# Designing a nanobody against Hokovirus thioredoxin

The target is thioredoxin from Hokovirus HKV1: MYKLVETEEEFEDIVMNGEYDHICINFGTTFCSSCKIFQPIYESVSNMEKYKNIAFLKINMDKVDNVGELYNINKWPTIILLDKGDLKTTYNPYICYDKTLEKFEEYLCILNNDDLVNDSSDDF

The starting nanobody, numbered sequentially along its chain: QVQLVESGGGLVQAGGSLRLSCAASGFTVSRFDMYWYRQAPGKEREWVAAIIRGDGSTEYADSVKGRFTISRDNAKNTVYLQMNSLKPEDTAVYYCYVKFLREYWGQGTQVTVSA

This is the structural model for those sequences.
Amino acid sequence: MYKLVETEEEFEDIVMNGEYDHICINFGTTFCSSCKIFQPIYESVSNMEKYKNIAFLKINMDKVDNVGELYNINKWPTIILLDKGDLKTTYNPYICYDKTLEKFEEYLCILNNDDLVNDSSDDF
Amino acid sequence: QVQLVESGGGLVQAGGSLRLSCAASGFTVSRFDMYWYRQAPGKEREWVAAIIRGDGSTEYADSVKGRFTISRDNAKNTVYLQMNSLKPEDTAVYYCYVKFLREYWGQGTQVTVSA
């Protein structure tokens, strides 16, 4: 499940309370076609059991722009990963319909030392 | 919610020592830079010491180097300021501080150093 973050205060509380070590943030805007295409993939991945220890967030920069400015977000959609509050990496999803989910899951593999994202069965 | 509570202040003679504590709740102290500030009567609040998130590197204002030590106990989620060789000019209210997006201050603890 992903959470729509609607205020700066809400974002700060999530990062600071430490419930999740790994936070994945999807930055988009209201009128972003690529964001609309990526949205169902983001939602699907956020529901997978293997990612239950990742907090999946969604931020609309038209409404909560100061968080995006903190991380220098100027393209959409942009995914960032936080590890214990620190920015680990930034990813701009490649919108290729038949590969977008696979590429996003590959990106998430860099977070997880303890979870099963390292499953070698995903090799081709 | 983020909360910072200082304690350990008091009256001490010059040359003495005090240890201040900052009990934190609502966040993990090792994940954020933590600061001590102080404010003397009629003066602006000034930075005293910092302990950096992660590895716990420390930084000090020139006026306290060699006399003050900032540390933290991650198990107690608490930051300390060990103040040695205290001087009358160290008299101030001491504040614990953290910032991620918003600033958070404790209520302060009074330190008074008599000649």

All structures and binding outcomes here are computed predictions, not measurements.

## CDR3 and the loops beside it

Step 1. If F100I and L101N are engineered into CDR3, the target is predicted to find a far looser partner. The original pair covers a largely nonpolar patch formed by the target's F11, V15, M16 and L70. The variant cannot be placed reliably, but a smaller side chain beside a polar one plausibly covers that patch poorly.

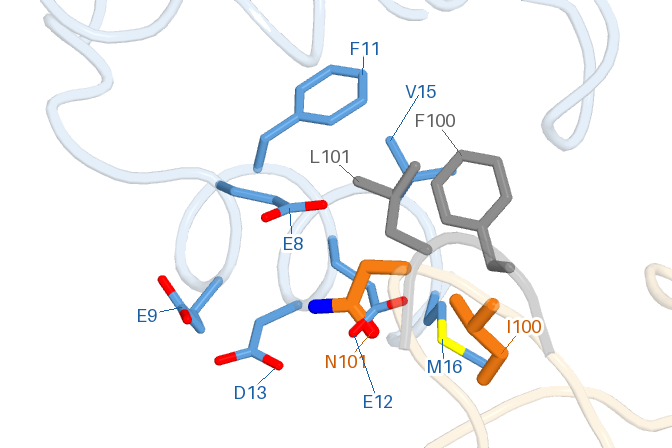
F100I and L101N overlaid on the earlier pose near target F11, E12, V15 and M16, with old side chains gray, new ones orange and target residues blue. Only one of the repeated predictions is pictured each time, with dashes for its possible hydrogen bonds; the text counts only contacts that most of the models share.

Step 2. Scoring T28I and R31K in CDR1 with R53N in CDR2 suggests poorer binding. In the template, the best design so far, T28 grazes the target's M16, while R31 and R53 form salt bridges with its D21 and D86. Asparagine gives up one of those charges, though no dependable pose shows what happens.

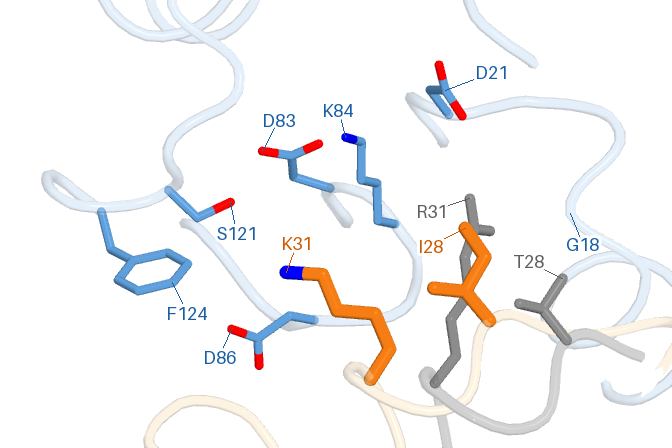
T28I and R31K with target D21, K84 and D86.

Step 3. The model's verdict on R31W, R53H and CDR3's Y104H is improved binding. W31 trades the salt bridge for a broad rest against the target's G18, D21 and K84, a loop surface that may suit a large, flat ring. H53 hydrogen-bonds to D86. H104 keeps the hydrogen bond to target E12 but leaves M16, which the binder's V98 now touches. All three edits enter the template, sharing the credit.

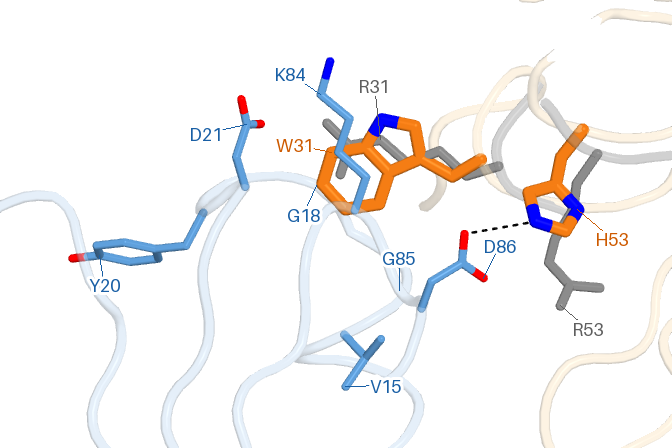
R31W and R53H with target G18, D21, K84 and D86.

## Around the target's E12 and M16

Step 4. With CDR1's F32I and H104Y in place, the binder's hold is expected to loosen sharply. No pose is trustworthy. Since the starting design already accommodates Y104, suspicion falls on losing the F32 ring that lies against target M16.

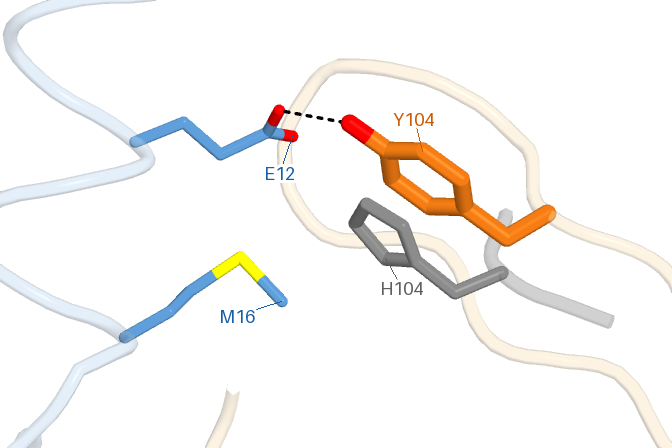
H104Y with target E12 and M16.

Step 5. Applied to the template, G26N in CDR1 with L101T and R102Y in CDR3 disfavors predicted binding. N26 stays at the fringe of the interface. T101 adds a hydrogen bond to target E12 but loses L70, and Y102 gives up arginine's salt bridges to E9, E12 and D13. Less nonpolar cover and no positive charge to meet this acidic helix could both hurt.

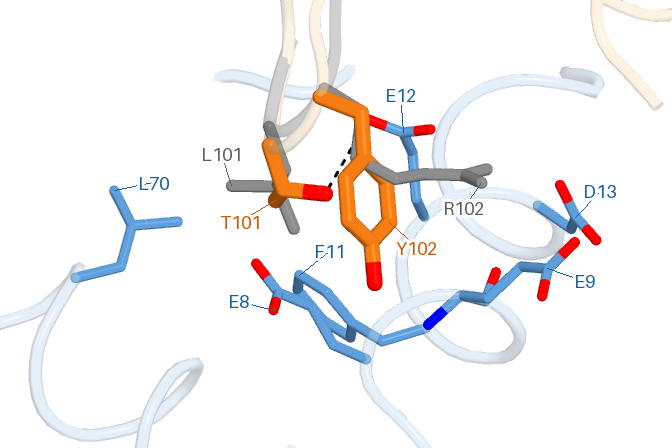
L101T and R102Y with target E9, E12, D13 and L70.

Step 6. Engineering G26P, T28G and F32Y into CDR1 should make a looser partner, according to the model. P26 meets target N17, G28 loses its slight touch on M16, and Y32 keeps that contact. Elsewhere, the binder's W31 leaves G18, H53 loses its hydrogen bond to D86, and V98 leaves M16. Moving proline and glycine around may reshape the loop and shift the whole fit.

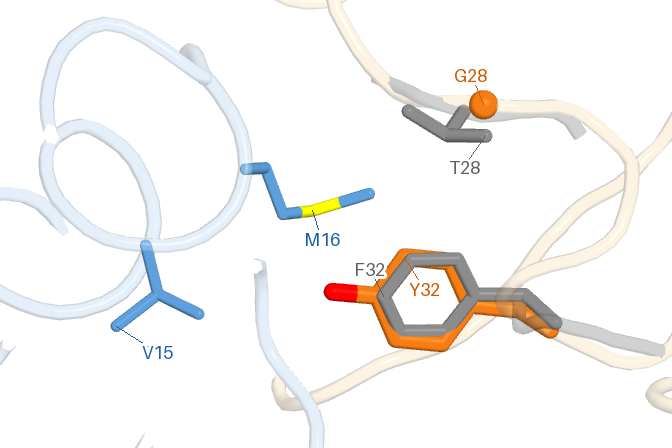
T28G and F32Y near target V15 and M16, with the old binder overlaid on the new pose.

## The D21 to D86 edge and the nonpolar patch

Step 7. Scoring W31Y with H53R points to poorer binding. Y31 reaches only the target's K84, dropping G18 and D21, while R53 restores the salt bridge to D86. That charge pair apparently cannot make up for the smaller ring.

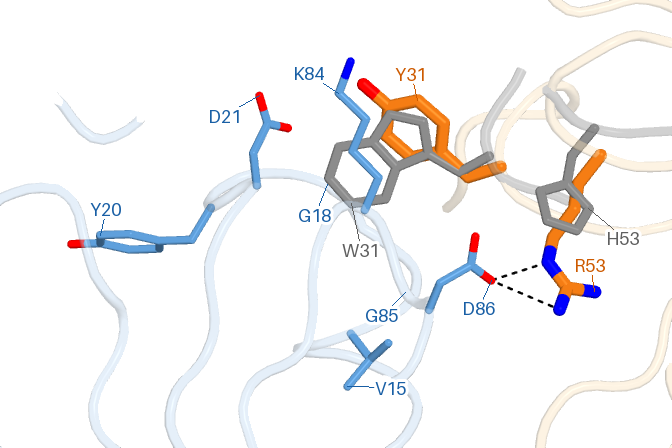
W31Y and H53R with target G18, D21, K84 and D86.

Step 8. For CDR1's F27L with L101K, the model returns severely impaired binding. F27 normally lies against target M16, and L101 against E8, F11, E12 and L70. The variant's pose is uncertain, but lysine's charge seems ill suited to F11 and L70, despite the glutamates nearby.

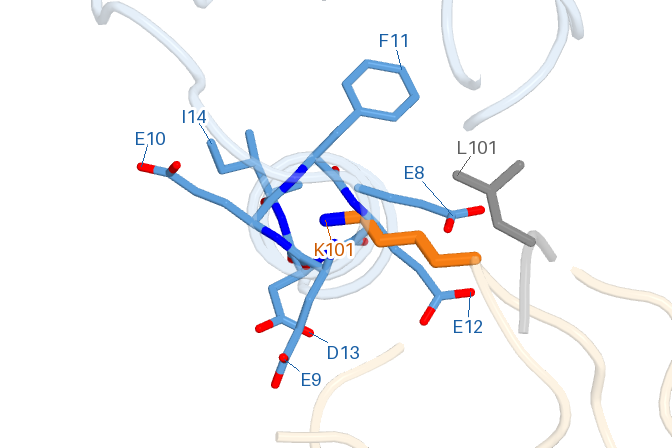
L101K overlaid on the earlier pose near target E8, F11 and E12.

Step 9. Provided T28W and L101N are present, the predicted hold loosens greatly. Again the model settles on no reliable arrangement. Tryptophan adds bulk where threonine only skims target M16, and asparagine removes the nonpolar side chain facing F11 and L70. Either could be responsible.

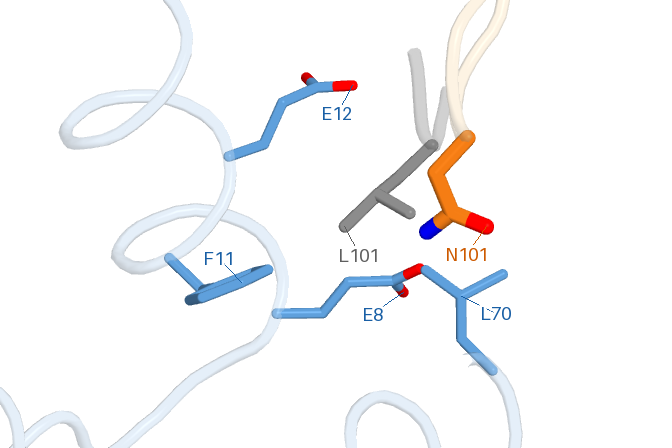
L101N overlaid on the earlier pose near target E8, F11, E12 and L70.

Step 10. Applied together, F27T, F32I and F100E strongly disfavor computed binding. They remove three rings that surround the target's M16 and put a negative charge where F100 meets its acidic E12. Both are likely costs, though no credible pose confirms them.

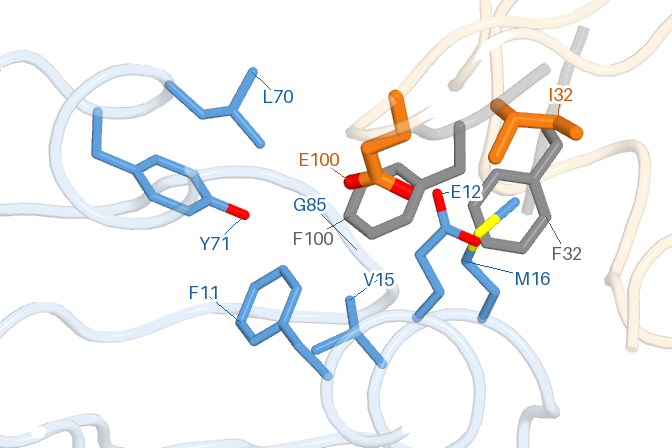
F32I and F100E with target F11, E12, V15 and M16.

Step 11. If F100Q and H104N are introduced, the target is expected to find a much looser partner. The binding geometry is unresolved. Glutamine is probably too polar to replace F100 against target F11, V15 and M16, and asparagine may not preserve H104's hydrogen bond to E12.

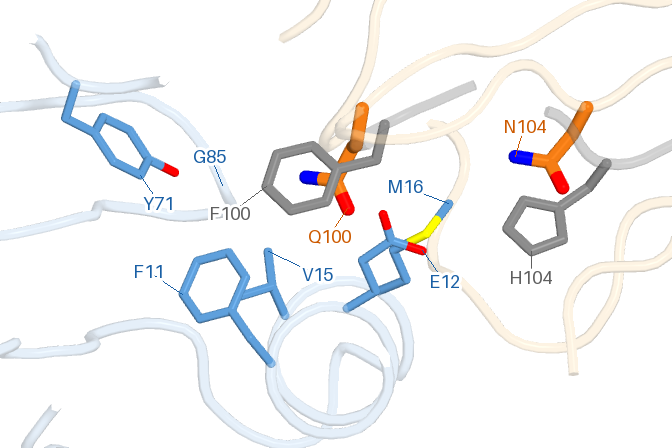
F100Q and H104N with target F11, E12, V15 and M16.

## CDR3 against F11 and L70

Step 12. Scoring T28A with L101I suggests better binding. A28 brushes target M16 as threonine did. I101 retains leucine's contacts with E8, F11, E12 and L70, including the backbone hydrogen bond to E12, while the binder's V98 slips off M16. These contacts don't explain the gain. Both edits join the template.

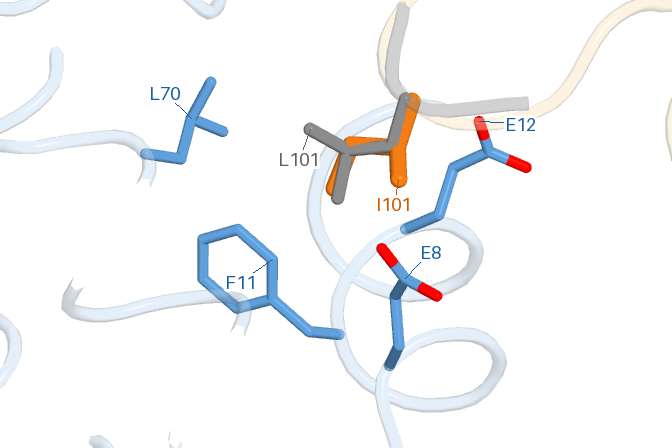
L101I with target E8, F11, E12 and L70.

Step 13. Model output for CDR2's G54S with I101L shows essentially unaltered binding. Neither residue at 54 steadily touches the target. L101 matches isoleucine's contacts, and V98 returns to target M16. Leucine and isoleucine look roughly interchangeable here, and the template keeps G54 and I101.

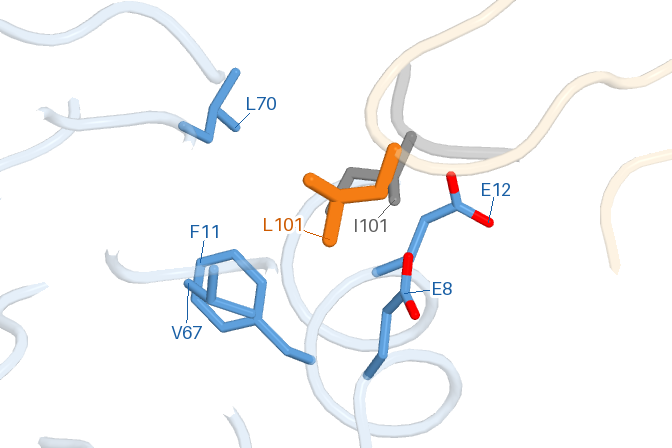
I101L with target E8, F11, E12 and L70.

Step 14. With W31K and F100Y present, the modeled hold loosens. Y100 keeps phenylalanine's contacts, reaches target L70 and hydrogen-bonds to Y71. K31, however, exchanges tryptophan's broad contact for a hydrogen bond to the backbone of target K84, and H53 loses D86. The cost more likely lies along this edge, although Y100 is never tested alone.

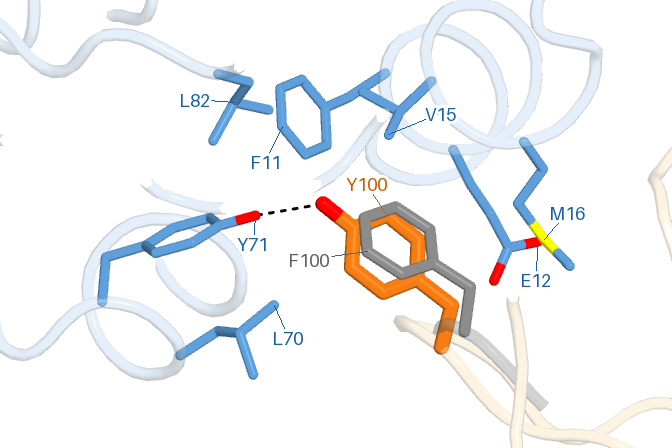
F100Y with target F11, V15, M16, L70 and Y71.

## CDR1 and CDR3 on either side of M16

Step 15. Applied to the template, F27M, A28V and H53K favor predicted binding. M27 stays against target M16, so a flexible nonpolar chain can evidently stand in for the ring. V28 forms a backbone-to-backbone hydrogen bond with M16, and V98 regains contact with it. K53 turns the hydrogen bond to D86 into a salt bridge, this time with W31 in place. Any of these may help, and all three edits are carried forward.

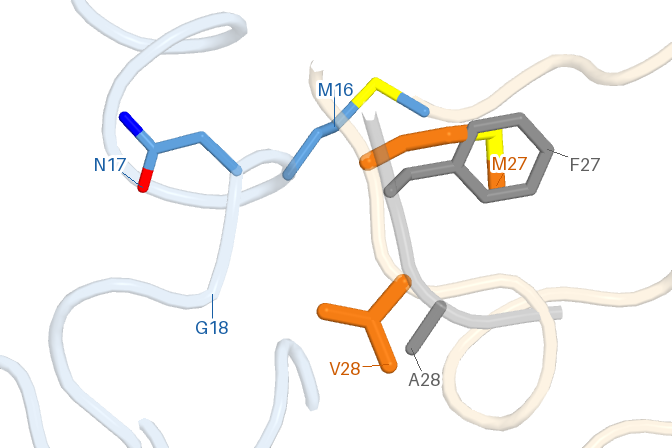
F27M and A28V with target M16, N17 and G18.

Step 16. If M27E, I101V and H104R are built in, the model expects a far looser partner. E27 swaps nonpolar contact with target M16 for a backbone hydrogen bond and contact with G18, while V28 loses its own backbone bond and simply leans on M16. The shorter V101 misses L70, although F100 now reaches it. R104 forms salt bridges with E12 and D13 but leaves M16. The new charge pairs seem a poor exchange for nonpolar cover.

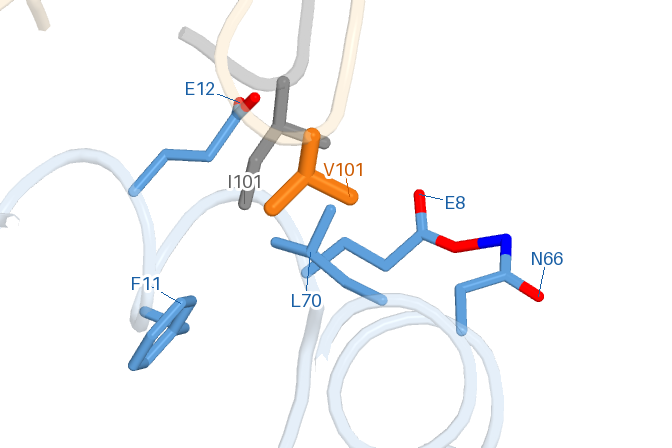
I101V with target E8, F11, E12 and L70.

Step 17. Scoring F100R, I101G and H104V suggests much poorer binding. No convincing pose emerges. The edits put a charge at the target's F11, V15 and M16, remove the side chain reaching L70, and eliminate the one that hydrogen-bonds to E12, all plausible costs.

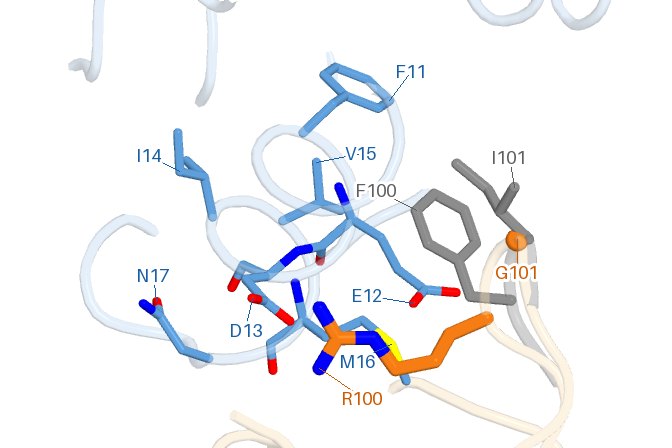
F100R and I101G overlaid on the earlier pose near target F11, E12, V15 and M16.

## What this target wants

The best design comes from step 15 and carries F27M, T28V, R31W, R53K, L101I and Y104H. It has a confidently modeled interface and is predicted to bind far better than the start.

Its sequence: QVQLVESGGGLVQAGGSLRLSCAASGMVVSWFDMYWYRQAPGKEREWVAAIIKGDGSTEYADSVKGRFTISRDNAKNTVYLQMNSLKPEDTAVYYCYVKFIREHWGQGTQVTVSA

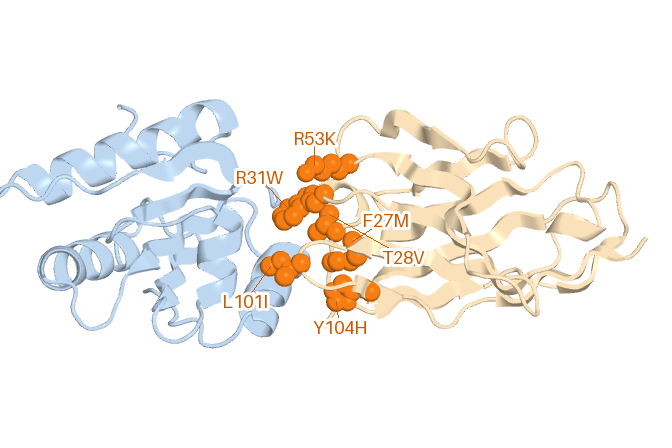
The final complex, with the target pale blue, the binder pale orange and side chains that differ from the start as orange spheres.

The predictions favor nonpolar cover over the target's F11, V15, M16 and L70. That means an aromatic ring at binder position 100, leucine or isoleucine at 101, and methionine or phenylalanine at 27, with V2, F32 and V98 also gathered around M16. Backbone hydrogen bonds from the binder's G26 and V28 to target N17 and M16 accompany this fit.

Around that core, they favor tryptophan at 31 across the target's G18, D21 and K84, and a partner for D86 at 53, lysine in the best design. Along the acidic helix, they favor keeping R102 beside E9 and E12, and H104 as a hydrogen-bond partner for E12.

The changes to avoid are polar or charged replacements at 27 and 101, shorter side chains at 101, loss of the ring at 32 or 100, and trading away W31. Edits always come in groups here, so each preference is an inference. Still, added salt bridges and hydrogen bonds do not rescue predicted binding in the variants that give up this close cover of the target.